Nanobody design against a YlxR domain-containing protein

The target is a YlxR domain-containing protein, possibly a single domain of it, with the sequence: MKKKKKVPERKCVITNEMKPKKDLIRIVRNKEGEVFVDETGKKNGRGAYLSKDKSVIEQARKTGILNKTLNAEISPTIYDELEALVEGD

The starting nanobody, numbered sequentially along its chain: DVQLVESGGGLVQPGGSLRLSCAASGRTFSKRAFGWFRQAPGKEREFVVAIRWNGSTYDAVSLEGRFTISRDNAKNTVYLQINSLRPEDTAVYYCASGFIFADPPLDREIYWSYWGQGTLVTVSS

Here is the predicted structure of the unmutated complex.
């Protein structure tokens, strides 16, 4: 039998669902404590993942789950950037 | 994904001028910030200039205004005008793109998501 193709998956911290990385947006905290949106998934640091879904991003803003997950203060502009990425079509 | 392709590099004489282009793919061009960085032989890559989605610009102070960035949203293209070229401007010039809505120091590479392959500018001595 052919071996199944593996697609890297990560857990969305809002939904707790595992999804392929291409369906998620990574938010990263680097060693200096700075937080930014990581469009490519290649930035160094501690990461958290959110589904590419406006309602998920709104829930993350409301609950502060990223503050907890990344042990950092999350600038409101991070959420604006996340919304632009999802709505960028 | 965004793809960035720089062009316009070449050999120029000191005191001359050169215009570089960065063609960007994707549907989010008008929402993105773009920046130019350069890397001289044996040196680390350094910030040159950036332009935000709203057209505002941020320059490296040490370059004394010789570098001007502009954008053409209709053509999905960013430009770098380099004037009064000096031998120390010899470098590979890179275009970069990101979603940068805050007003952070744009000279940090960490804020930039996508990078082109670079175009070489050589200023003869």
């Amino acid at each position: 039998m052919k071996k199944k193709k593996k697609v890297p998956e990560r857990k969305c911290v809002i939904t707790n669902e595992m999804k392929p990385k291409k369906d998620l947006i990574r938010i990263v905290r680097n060693k200096e404590g700075e937080v930014f949106v990581d469009e490519t998934g290649k930035k160094n640091g501690r990461g958290a993942y959110l589904s590419k879904d406006k309602s998920v991003i709104e829930q993350a803003r409301k609950t502060g789950i990223l503050n907890k997950t990344l042990n950092a203060e999350i600038s409101p502009t991070i959420y604006d950037e996340l919304e632009a990425l999802v709505e960028g079509d | 994904d965004v793809q960035l392709v720089e062009s316009g590099g070449g050999l120029v004489q000191p005191g001359g001028s050169l215009r570089l282009s960065c063609a960007a793919s994707g549907r989010t061009f008008s929402k993105r910030a773009f920046g130019w960085f350069r890397q001289a032989p044996g040196k680390e890559r350094e910030f040159v200039v950036a332009i935000r989605w709203n057209g505002s610009t941020y320059d490296a102070v040490s370059l004394e205004g010789r570098f001007t960035i502009s954008r053409d949203n209709a053509k999905n293209t960013v430009y770098l005008q380099i004037n009064s070229l000096r031998p120390e401007d010899t470098a590979v010039y890179y275009c970069a793109s990101g979603f940068i809505f805050a007003d952070p120091p744009l000279d940090r590479e960490i804020y930039w998501s996508y990078w082109g392959q670079g175009t070489l500018v050589t200023v003869s001595s």

All structures and binding effects described here are computed predictions, not measurements.

Carrying R32Y and I110G, the first candidate is predicted to bind far more weakly than its parent, the starting design. In the parent, Arg32 in CDR1 forms a salt bridge with target Glu39, and Ile110 in CDR3 rests against target Phe36. Tyrosine has no charge and glycine no side chain, so both contacts are probably forfeited, although the candidate cannot be placed reliably on the target.

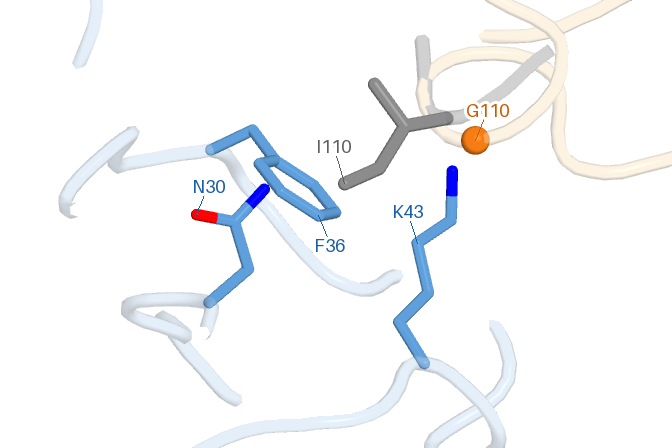
I110G near target Asn30, Phe36 and Lys43, with the old side chain in gray, the new in orange and target residues in blue. Here and below, any dashes link polar atoms that lie close in one sampled model; the text goes by what most predictions agree on, which may be fewer bonds.

The binding prediction for R27Y, T28I and Y114L is a large loss. In the parent's CDR1, Arg27 grazes the target's C-terminus and Thr28 lies against target Gly88, while Tyr114 in CDR3 covers target Glu39 and Thr40. Leucine may replace that broad ring poorly, but no dependable complex emerges to show it.

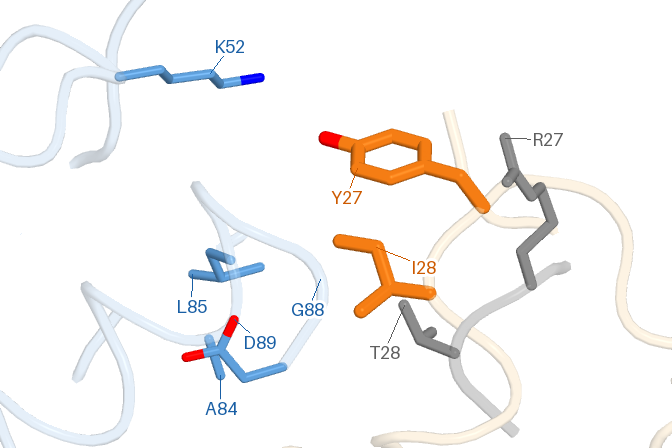
T28I and R27Y with target Ala84, Leu85, Gly88 and Asp89.

The modelled interaction of the K31V, F99E and R108S variant is much weaker than the parent's. Its binding mode is unresolved. Lys31 in CDR1 had only marginal contact, but in CDR3, Phe99 lay against target Glu39, Ala84 and Leu85, and Arg108 paired with target Glu34. Putting an acid on a partly greasy, partly acidic patch and removing a salt bridge are both plausible costs.

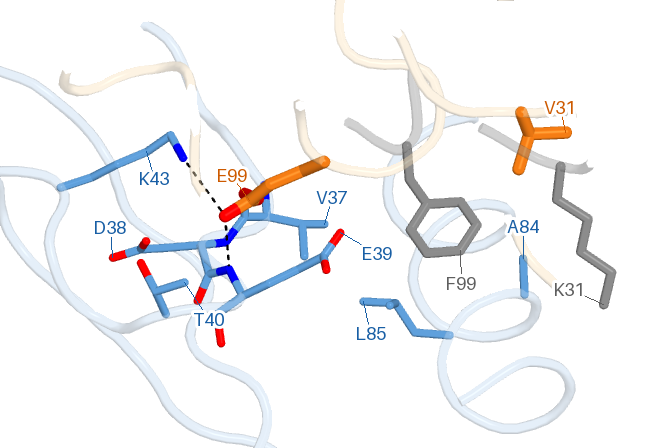
F99E and K31V with target Glu39, Ala84 and Leu85.

With F101Y and Y111F, both in CDR3, the predicted interface is better than the parent's. Tyr101 keeps the old ring's packing against Asp80, Glu81 and Ala84 of a target helix, along with the backbone hydrogen bond to Glu81. Tyr111 only brushed target Glu34, whereas Phe111 settles against target Phe36. That aromatic pairing may outweigh the contact lost between binder Ala102 and target Thr77. This candidate becomes the parent.

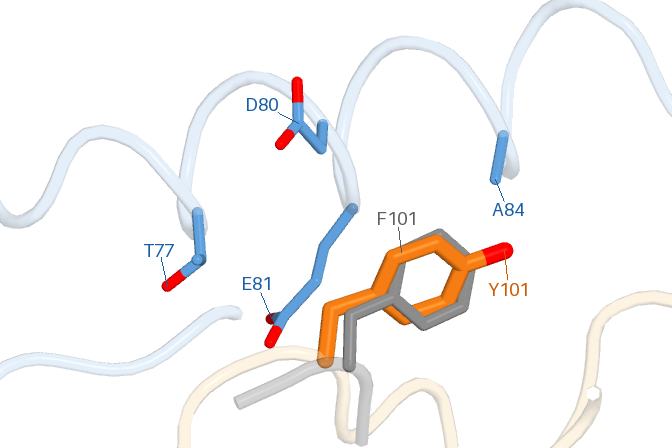
F101Y with target Thr77, Asp80, Glu81 and Ala84.

Carrying K31R, Y101L and I110G, the binder is expected to be severely impaired in binding. In this parent, Lys31 engages target Ala84, Glu87 and Gly88. Arg31 keeps the Glu87 salt bridge and hydrogen-bonds to the Ala84 backbone, but lets go of Gly88. Leu101 reaches only target Glu81, and Gly110 gives up target Phe36. Thinner packing at two sites is the likely cost.

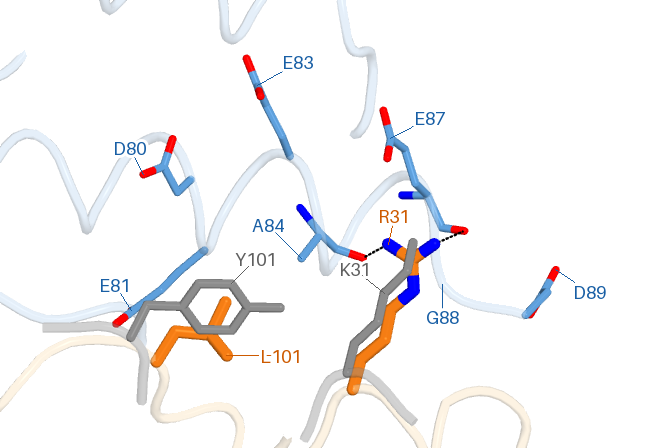
K31R and Y101L with target Asp80, Glu81, Ala84, Glu87 and Gly88.

The computed call for Y101G, R108K and I110F is a loss in binding. Phe110 extends its packing to target Asn30 and Lys43, but Gly101 retains only the backbone hydrogen bond. Lys108, though still positive, fails to hold target Glu34, suggesting that arginine's reach and forked tip matter. Binder Lys31 also loses its salt bridge.

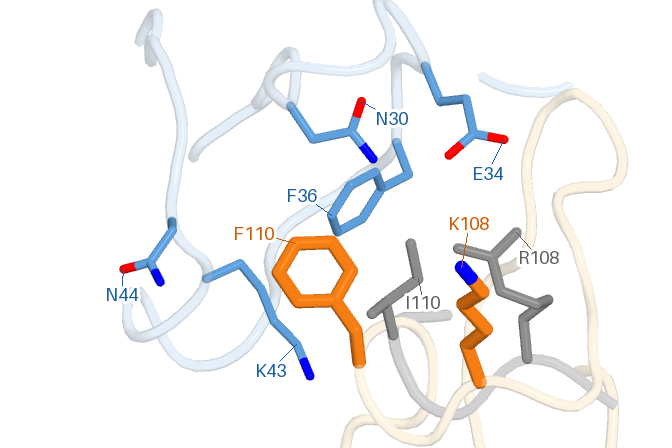
I110F and R108K with target Asn30, Glu34, Phe36 and Lys43.

The G26Y, Y101H and Y114H variant is predicted to lose much of the parent's binding strength. Position 26 in CDR1 makes no lasting contact either way. His101 keeps target Glu81 but loses Asp80 and Ala84, and His114 merely skims target Glu39 and no longer meets Thr40. The smaller, more polar rings seem to cover too little surface.

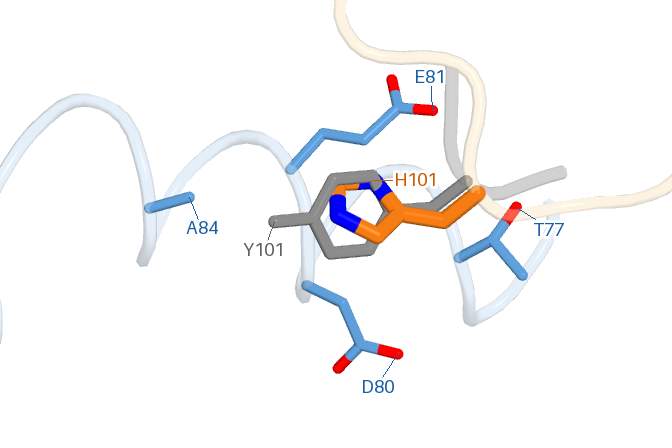
Y101H with target Thr77, Asp80, Glu81 and Ala84.

For T28R, F99I and I110E, the modelled interface is far better than the parent's. Thr28 sat against the target's Gly88 and Asp89; Arg28 instead packs against Leu85 and hydrogen-bonds to the backbone of Ala84, Leu85 and Glu87. Arginine suits the end of a helix like this one, where backbone carbonyls lie exposed. Ile99 keeps target Glu81 and Leu85 while releasing Glu39 and Ala84. Glu110 preserves the Phe36 packing and the backbone bond to Lys43 and adds a hydrogen bond to target Asn30, despite lying near the target's acidic Glu32 and Glu34. The new hydrogen bonds may explain the gain, though no single mutation can be credited. All three are carried forward.

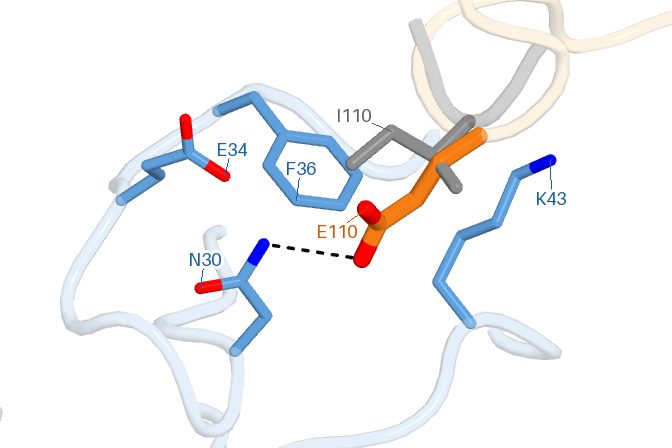
I110E with target Asn30, Glu34, Phe36 and Lys43.

Carrying R32Y, S113H and Y114W, the binder has greatly reduced predicted affinity. In the parent, all three positions converge on target Glu39: Arg32 by a salt bridge, Ser113 in CDR3 by a hydrogen bond, and Tyr114 by packing. Lost charge and added bulk could disrupt this cluster, but the candidate's placement is too uncertain to tell.

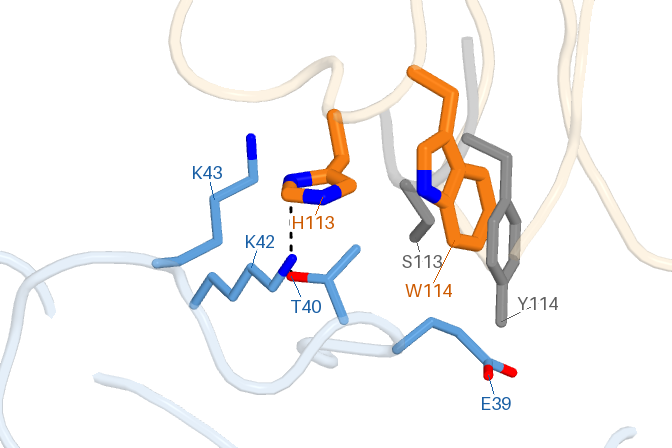
S113H and Y114W with target Glu39, Thr40 and Lys43.

The binding forecast for R32E and E110T is a steep loss. The binder's new Glu32 makes no stable contact, as expected of an acid facing target Glu39. Binder Arg28 swings over to pair with Glu39, abandoning its bonds to the Ala84 and Leu85 backbone. The shorter Thr110 keeps the backbone bond to target Lys43 but loses Asn30 and Phe36.

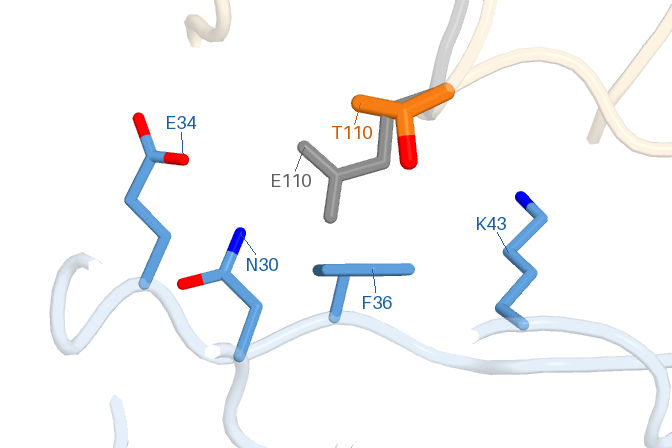
E110T with target Asn30, Glu34, Phe36 and Lys43.

The computed interaction of the R27S and R108Y variant falls well short of the parent's. Neither new residue holds on to the target, and a new backbone bond from binder Ile99 to target Glu39 does not compensate. Arg27 was only a fringe contact, so the loss of Arg108's salt bridge to target Glu34 is the likelier cause.

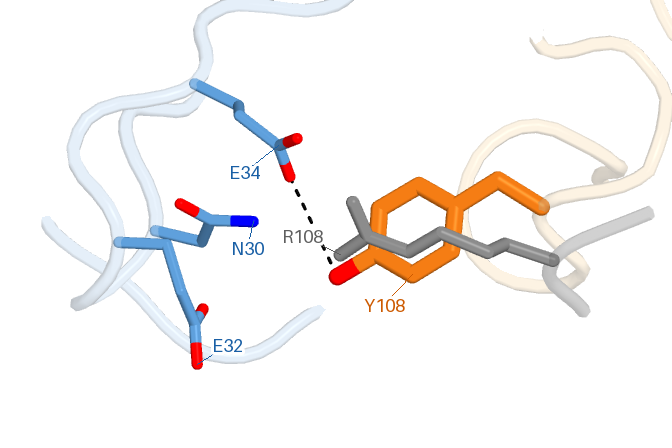
R108Y with target Asn30, Glu32 and Glu34.

With R108L, E110N and S113Y, the predicted interface is much worse than the parent's. No trustworthy arrangement is found. Leucine cannot pair with target Glu34, asparagine is shorter than the glutamate that reached target Asn30, and tyrosine may crowd the spot where serine bonded to target Glu39.

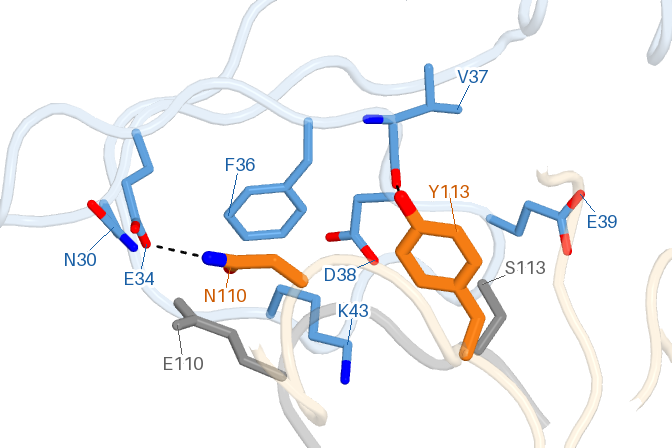
E110N and S113Y with target Asn30, Phe36, Glu39 and Lys43.

Carrying A102S, P104L and D107S, all in CDR3, the binder is predicted to bind better than the parent. Ser102 makes the same backbone hydrogen bond to target Glu81 as Ala102 does in this parent. Leu104 packs against target Glu34, where proline had no lasting contact. Position 107 stays clear of the target, though dropping an acid may help near so negative a surface. The contributions cannot be separated, and this candidate becomes the parent.

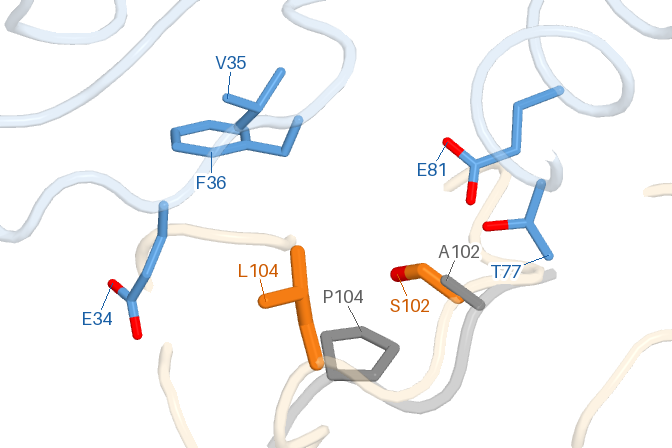
A102S and P104L with target Glu34, Phe36, Thr77 and Glu81.

The modelled call for R28K, I99W and L104I is a large loss in binding. Lys28 bonds only to the backbone of target Glu87, where arginine also engaged Ala84 and Leu85. Ile104 leaves target Glu34 and just grazes Val35 and Phe36. Trp99 actually adds packing and hydrogen bonds, but these apparently do not offset the losses.

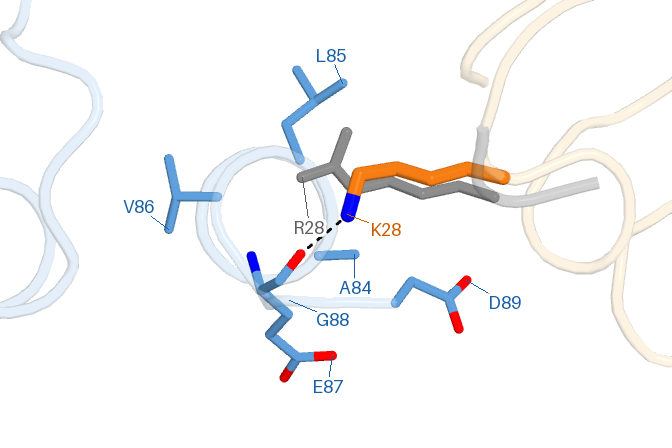
R28K with target Ala84, Leu85, Glu87 and Gly88.

The I99R, F111K and S113H variant is expected to interact far more weakly than the parent. It has no reliable docked structure. Charged side chains replace the nonpolar ones that met target Leu85 and Phe36, and a ring replaces the small serine beside target Glu39. Positive charge alone seems insufficient, even on an acidic target.

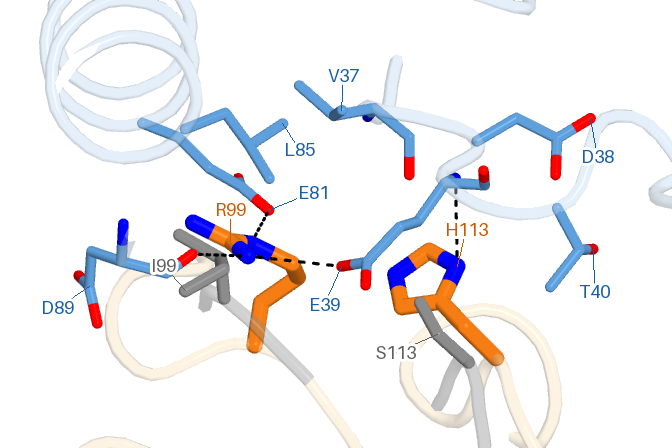
I99R and S113H with target Glu39, Glu81 and Leu85.

For R32K, S102Y and E110Y, the computed interface is far poorer than the parent's. Lys32 does not sustain the salt bridge to target Glu39, echoing lysine at binder position 108. Tyr102 loses the backbone bond to target Glu81, and Tyr110 packs against target Phe36 and Lys43 but misses Asn30. Binder Leu104 also slips off target Glu34.

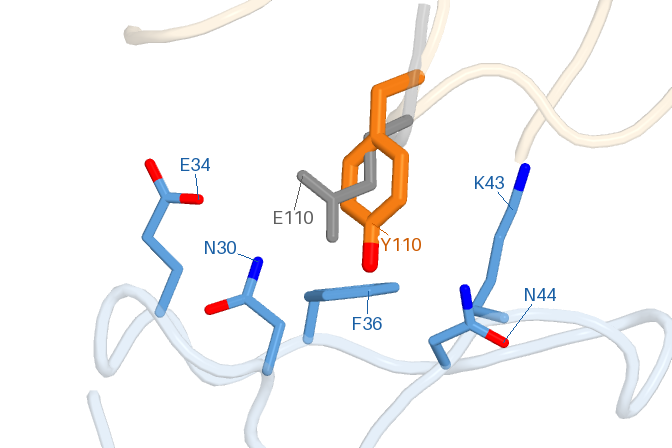
E110Y with target Asn30, Phe36 and Lys43.

Carrying I100N, F111H and W112E, all in CDR3, the binder is heavily impaired in predicted binding. In the parent, Ile100 hardly meets the target, Phe111 lies against target Phe36, and Trp112 bonds to target Lys43 through its backbone. Three polar replacements might unsettle the loop itself, but without a credible complex the contacts offer no firm explanation.

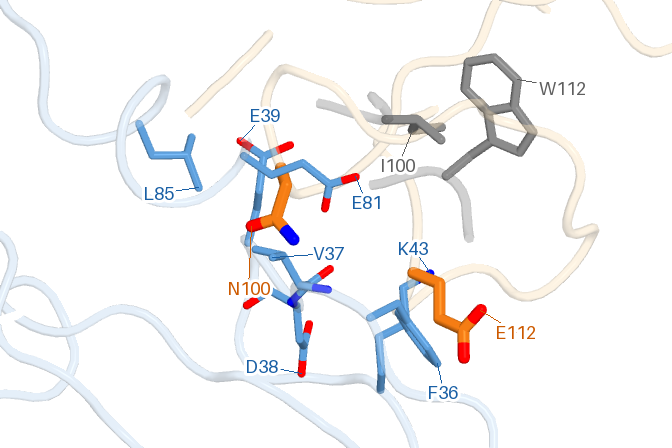
I100N and W112E, overlaid on the parent's pose, with target Phe36, Glu39, Lys43 and Glu81.

The predicted binding call for R28Y, R32D and F111M is a loss. Tyr28 trades the hydrogen bonds at the helix end for packing against target Asp89, while Met111 still meets target Phe36. Asp32 loses target Glu39, as does binder Ser113's hydrogen bond. Binder Arg27 steps in with a salt bridge to Glu39, which may soften the damage.

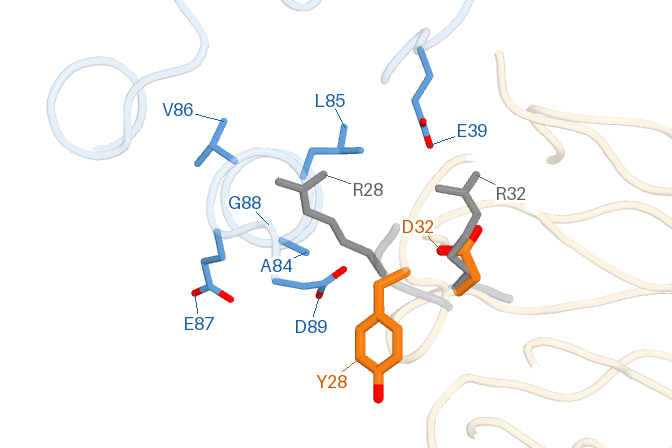
R28Y and R32D with target Glu39, Ala84, Leu85 and Asp89.

The best design overall combines T28R, F99I, F101Y, A102S, P104L, D107S, I110E and Y111F. It is predicted to bind far better than the starting nanobody, with a confidently modelled interface.

Its sequence is: DVQLVESGGGLVQPGGSLRLSCAASGRRFSKRAFGWFRQAPGKEREFVVAIRWNGSTYDAVSLEGRFTISRDNAKNTVYLQINSLRPEDTAVYYCASGIIYSDLPLSREEFWSYWGQGTLVTVSS

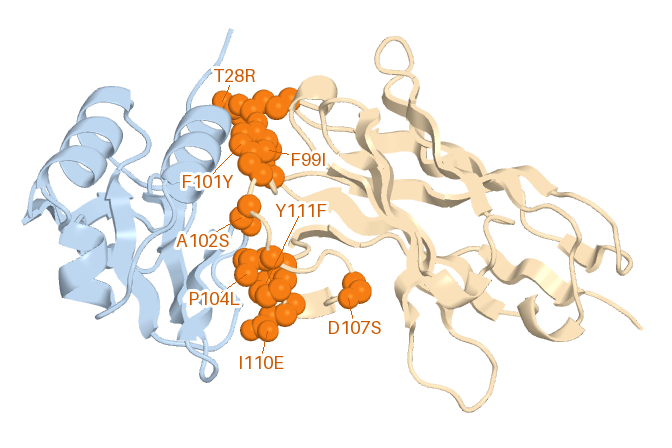
The whole final complex, with the target in pale blue, the binder in pale orange and side chains that differ from the start as orange spheres.

Although every candidate changes several positions at once, the predictions consistently favor three binder arginines: Arg28 at the target's helix end, Arg32 against Glu39 and Arg108 against Glu34. Lysine reproduces none of them fully. Binder Lys31 adds a salt bridge to target Glu87. For packing, the predictions favor Ile99 against target Leu85, Tyr101 along the helix, Leu104 beside Glu34 and Phe111 against Phe36. Binder position 110 does best with a glutamate that reaches both Asn30 and Phe36, while small Ser113 and aromatic Tyr114 hold target Glu39. Binder residues 101, 102, 110 and 112 also supply backbone hydrogen bonds to target Glu81 or Lys43.

The predictions argue against replacing those arginines, placing an acid at binder position 32, putting charge at 99 or 111, shrinking 101, 110 or 114, and adding bulk at 102 or 113.